# Mutating a minibinder against an Imm1 family immunity protein

The surface this binder covers, on an Imm1 family immunity protein from Streptomyces, is mostly loops, with a few short stretches of strand and helix. It mixes aromatic rings with acidic and small polar side chains.

Target sequence: MILAFDHLGETRRIDGPEDVSRSLDEVFGNAPGAEIHVKAEWVFLENEGDQTPISMLEVSANMQNGLGGVVWFAGWDGARRFKKNPEDQQDDLGDHFWLSDSDNPPDFDPEVMSDHYSPLYFDPRCVLPITEIRKVVEEYCRIQGNRPAGINWVAGTQGGSRYTTDA

Starting binder sequence: MRRGRLRAYFRGLARRLRRMAEEEEDPARPGRIRRIADNLEEKLDAGEAVVDLDDLSEDEARYHKDRFTSALAFLLEMYGISYEEFAAA

This is the structural model for those sequences.
């Protein structure tokens, strides 16, 4: 599998934990002229040049308040790979976009922009500190594209709106 | 596609996705196809809140058409649906 990093319209291959750390420093760094609203994606591909990802982790953040949101989702093949039992119909891992579900959300709207062109914003209950988001990205890369276990997740849209989970 | 029809075009694609989900024989696929339609409609609703998609210049309309098309094609590909086959339907 290949790990790709997409930021500011550019895509590059990530090799090893130090390269992961550099990608996070790039996104969340304090470089002069850095944008307030940041977005980046980490993508696992089966082979170099593939257009269909195994899974994707999308990160958005408002650098003015240090808060962000995470979307994880798997493609068709990725979902079959990551399920403990691919035939378990109660396992809906591949059926949704999954949003970070904060244990301690802010009591205000942090304006975390998930889509700069629409625009769309994360539900405030799905927002985490950037320090926690770094750990989520590091885990995602370490577990080769599976959904990180270090936080809770809720079904939603790619744009950051929570879904009603089927009972 | 002519100016002033962008909203109707993409709302039509969303309806087509929902019909595809109703006709899908594999029970694992209709929910995913409906999620794609939901995401497209969410983006359209958000865009319409800030700009009239049917009152854009030719360049703006081409930009937004290309943007929505690219986003849709990506999601279809993630769920194993050929954009080419979908677009030909």
């Amino acid at each position: 599998m290949i790990l790709a990093f997409d930021h500011l319209g550019e895509t590059r291959r990530i090799d090893g934990p130090e390269d992961v750390s550099r990608s996070l420093d790039e996104v969340f760094g304090n470089a002069p002229g850095a944008e307030i609203h940041v977005k980046a994606e980490w993508v696992f591909l089966e082979n170099e040049g593939d257009q269909t990802p195994i899974s994707m982790l999308e990160v958005s953040a408002n650098m003015q308040n240090g808060l962000g949101g995470v979307v994880w989702f798997a493609g068709w093949d990725g979902a079959r790979r990551f399920k403990k039992n691919p035939e378990d119909q109660q396992d809906d891992l591949g059926d949704h976009f999954w949003l970070s579900d904060s244990d301690n959300p802010p009591d205000f709207d942090p304006e975390v922009m998930s889509d700069h062109y629409s625009p769309l914003y994360f539900d405030p209950r799905c927002v985490l500190p950037i320090t926690e988001i770094r750990k989520v990205v590091e885990e995602y890369c370490r577990i080769q594209g599976n959904r990180p276990a270090g936080i809770n997740w809720v079904a939603g849209t790619q744009g950051g709106s929570r879904y009603t989970t089927d009972a | 596609m002519r100016r002033g029809r962008l909203r109707a075009y993409f709302r039509g694609l969303a309806r087509r996705l929902r019909r595809m989900a109703e006709e899908e024989e594999d029970p694992a696929r209709p929910g995913r196809i409906r999620r794609i339609a939901d995401n497209l409609e969410e983006k359209l609703d958000a865009g319409e809140a800030v700009v009239d998609l049917d009152d854009l210049s030719e360049d703006e309309a081409r930009y937004h058409k290309d943007r929505f098309t690219s986003a849709l094609a990506f999601l279809l590909e993630m769920y194993g649906i050929s954009y080419e086959e979908f677009a030909a339907a």

The 89-residue minibinder met this surface mainly through its second and third helices. All structures and outcomes here are model predictions, not experimental results. Each variant was built from, and compared with, the best design so far, called the parent sequence.

## D26F and R35F

Binder D26, in a loop, only grazed target W76, while R35 on helix 2 hydrogen-bonded to target H96 and Y163. The predicted verdict on making both phenylalanine was neutral, and the parent sequence stayed.

F26 found no steady partner, but F35 lay against target F73, D95, H96 and F97. New packing may have offset the lost hydrogen bonds.

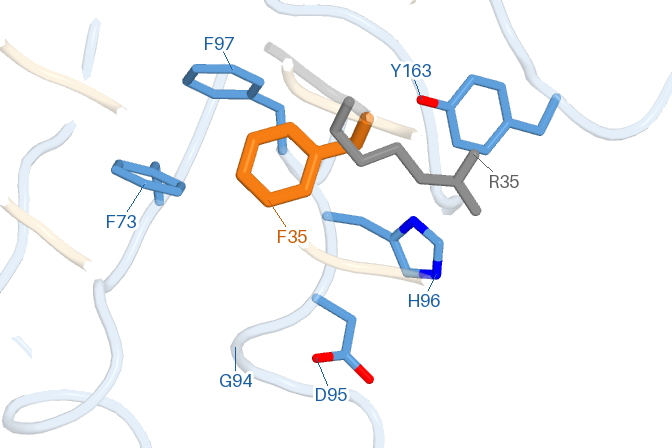
R35F, with the old side chain in gray, the new one in orange, and target residues including H96, F97 and Y163 in blue. Dashes in these pictures mark polar contacts in a single prediction; the discussion ignores those that don't recur across predictions.

## N39I and K43Y

On helix 2, N39 touched target F97 and hydrogen-bonded to the backbone of target Q158, while K43 formed a salt bridge with target D115. The model said these mutations greatly weakened the interface.

The binder could no longer be placed reliably. Losing either polar interaction could be responsible.

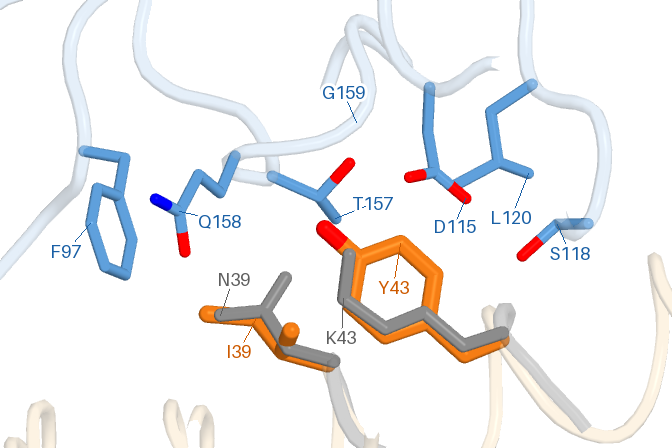
N39I and K43Y near target F97, D115 and Q158.

## L44A and L75F

L44 on helix 2 had no lasting target contact, and L75 on helix 3 rested against target F97. Given both mutations, the binder was expected to bind worse.

No dependable binding mode emerged, and this variant alone could not separate the two changes.

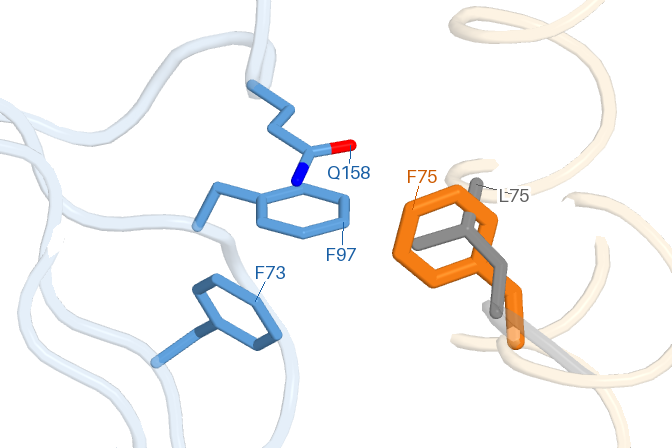
L75F, one mutation of the pair, with target F73, F97 and Q158.

## L75F

Here only the leucine beside target F97 was replaced. Introduced into the parent sequence, L75F produced no net change in predicted binding and was not kept.

The ring fitted against target F73, F97 and Q158. That points to L44A, alone or in combination, as the previous problem, perhaps because L44 supports the binder's own fold.

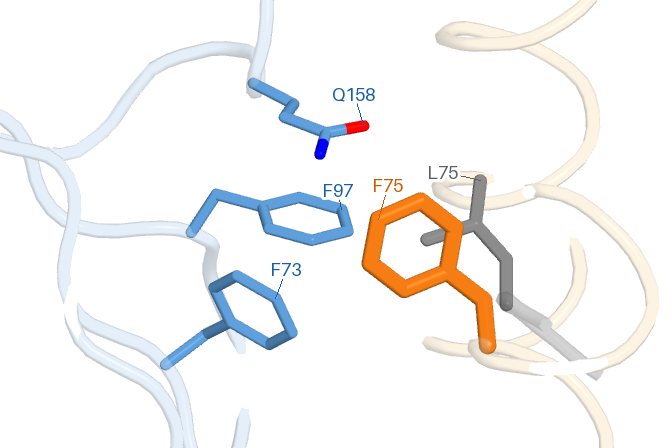
L75F beside target F73, F97 and Q158.

## E42L

E42 on helix 2 lay against target L120 and T157 and hydrogen-bonded to target T157 and S161. Leucine here impaired modelled binding.

The complex became uncertain. Leucine is similar in size but cannot accept hydrogen bonds from those hydroxyl groups, which probably explains the loss.

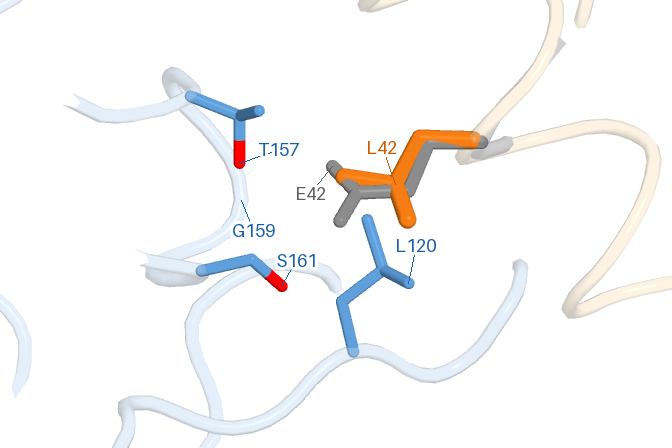
E42L with target L120, T157 and S161.

## E42I

The same glutamate, the partner of target T157 and S161, became isoleucine. This mutation was also predicted to disfavor binding.

Again the binder had no reliable placement. Two differently shaped hydrophobic residues had fallen short, suggesting that the carboxylate mattered.

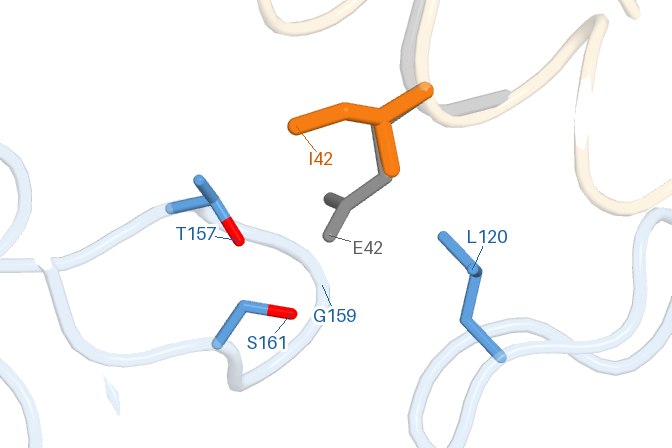
E42I with target L120, T157 and S161.

## A46W and M78H

Binder A46 sat against target S118 and L120. M78 on helix 3 touched target P53 and F73 and shared a backbone hydrogen bond with target W76. The computed verdict was strongly unfavorable.

There was no trustworthy complex to inspect. Tryptophan may have crowded the target loop, or histidine may have suited methionine's nonpolar niche poorly.

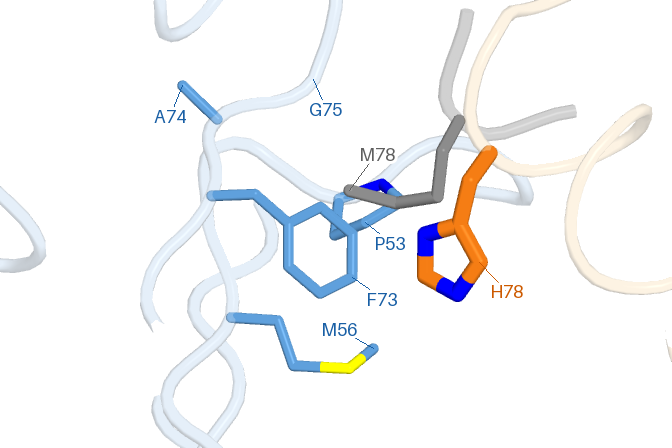
M78H among target P53, M56 and F73.

## A46I and Y63F

A46 on helix 2 faced target S118 and L120, and Y63 on helix 3 leaned on target Y117. The model said this pair strengthened the interface, and it became the parent sequence.

I46 contacted target S118, and F63 stayed on target Y117. Elsewhere, binder R67 gained a salt bridge to target D115 and binder N39 another hydrogen bond to target Q158, though binder R35 lost its bond to target H96. More hydrophobic packing may have seated the helices better, but neither mutation was tested alone.

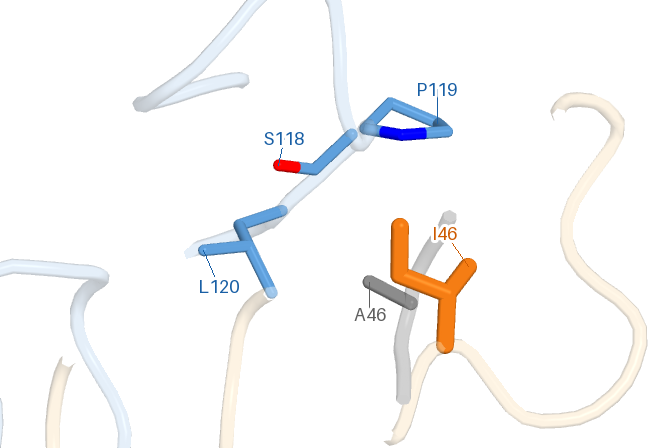
A46I beside target S118, P119 and L120.

## N39H

Binder N39 now touched target F97 and hydrogen-bonded to both the backbone and side chain of target Q158. With histidine there, the binder was predicted to bind far worse.

The model could not settle on a complex. Together with the N39I variant, this suggests a site that needs asparagine's compact amide.

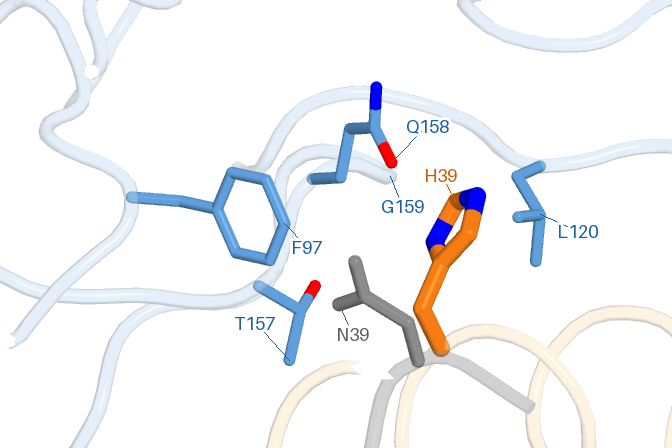
N39H near target F97, T157 and Q158.

## Y79Q

Y79 on helix 3 rested on target G75. Swapping in glutamine produced a gain in predicted binding and was carried forward.

Q79 kept that contact and added a hydrogen bond to the backbone of target A74, while binder D26 settled against target W76. A flexible amide probably suits this stretch of backbone better than a bulky ring.

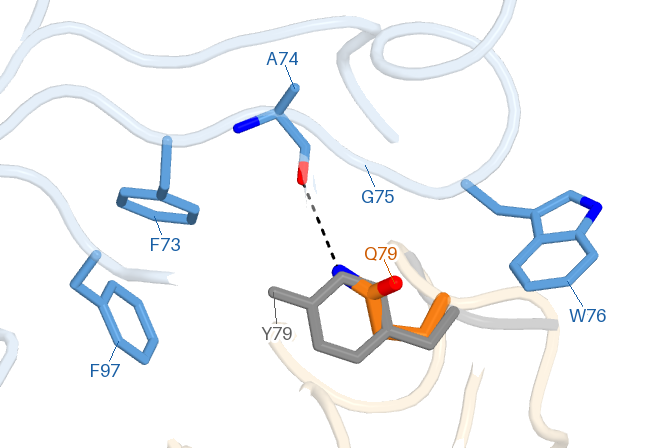
Y79Q with target A74, G75 and W76.

## G31R and G47L

These helix 2 glycines scarcely reached the target, G31 brushing its D95 and G47 its S118. Together, the mutations improved computed binding, and both joined the parent sequence.

R31 formed a salt bridge with target D95, whereas L47 only skimmed target Y117 and S118. The charge pair is a plausible contributor, but replacing either glycine could also have steadied the helix.

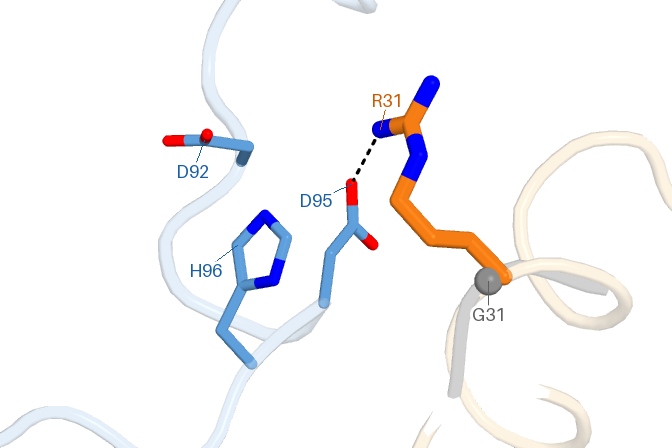
G31R near target D92, D95 and H96.

## R35Y and K43T

In this parent sequence, R35 hydrogen-bonded to target H96 and touched target F97 and Y163. Binder K43 paired with target D115 and lay along target L120. The two mutations strongly disfavored binding in the model.

Y35 met target D95, H96 and F97 without the hydrogen bond, and T43 lost the salt bridge. Binder D38 and N39 each lost a hydrogen bond too. Both variants lacking K43 fared badly, hinting that its charge matters, though each carried a second mutation.

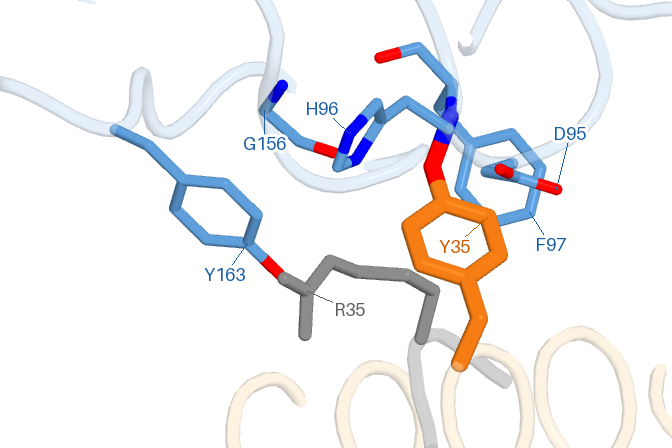
R35Y with target D95, H96, F97 and Y163.

## R35F and L75Q

Binder R35 lay across target H96, F97 and Y163, and binder L75 against target F73 and F97. The predicted verdict on this pair was very unfavorable.

No convincing complex was found. Since R35F had been tolerated in an earlier background, suspicion falls on placing polar glutamine against aromatic rings, although L75Q was never isolated.

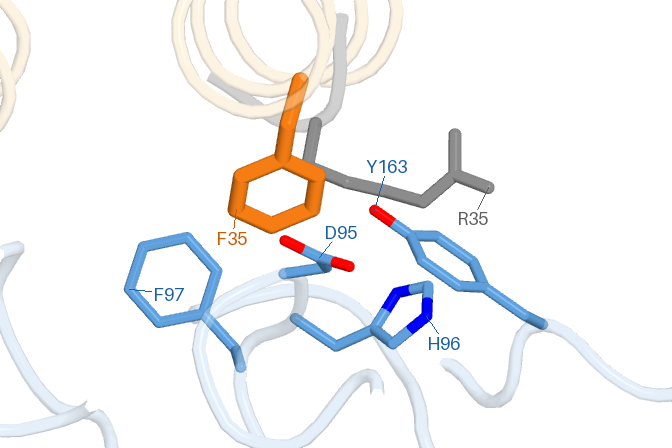
R35F beside target H96, F97 and Y163.

## F74D

F74 on helix 3 covered target P53 and M56. The model said aspartate weakened the interface severely.

D74 made no stable contact, and binder V50 lost touch with target P119. A short, charged side chain is probably a poor match for this greasy patch.

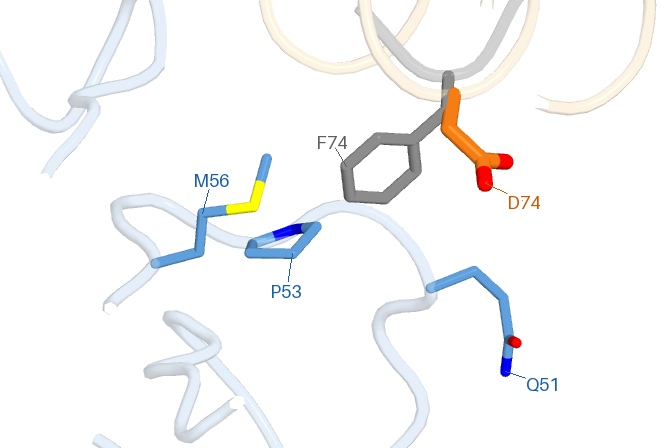
F74D near target Q51, P53 and M56.

## R31M

Binder R31 formed a salt bridge with target D95. Given methionine instead, the binder was expected to bind about the same, so arginine stayed.

M31 lay against target D95 and H96, and binder R32 also lost its bridge to target D95. Packing may have compensated, so a charge at position 31 appears optional.

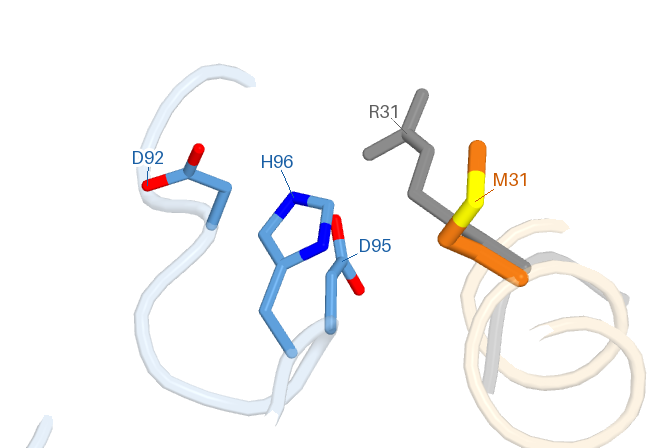
R31M with target D92, D95 and H96.

## What this target wants from a binder

The best design carried G31R, A46I, G47L, Y63F and Y79Q, and its predicted binding was far better than that of the start.

Final binder sequence: MRRGRLRAYFRGLARRLRRMAEEEEDPARPRRIRRIADNLEEKLDILEAVVDLDDLSEDEARFHKDRFTSALAFLLEMQGISYEEFAAA

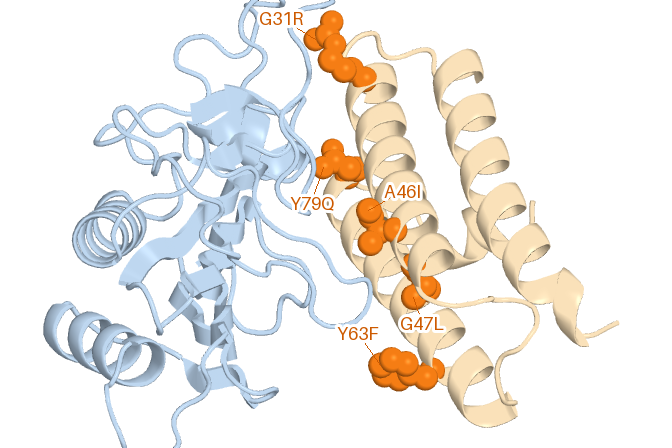
The final complex, with the target in pale blue, the binder in pale orange, and side chains that differ from the start as orange spheres.

On helix 2, the predictions favor precise polar contacts: a small amide at 39 for target Q158, a carboxylate at 42 for target T157 and S161, and probably a positive charge at 43 for target D115. Position 31 accepts arginine or methionine. Isoleucine at 46 with phenylalanine at 63 suits the target loop around Y117 and S118.

On helix 3, they favor nonpolar packing: phenylalanine at 74 over target P53 and M56, leucine or phenylalanine at 75 against target F73 and F97, and probably methionine at 78. Glutamine at 79 adds a bond to the target backbone.

They argue against hydrophobic replacements at 42, histidine at 39 and aspartate at 74. Less certainly, because these came in pairs, they also caution against alanine at 44, tryptophan at 46, and polar residues at 75 or 78.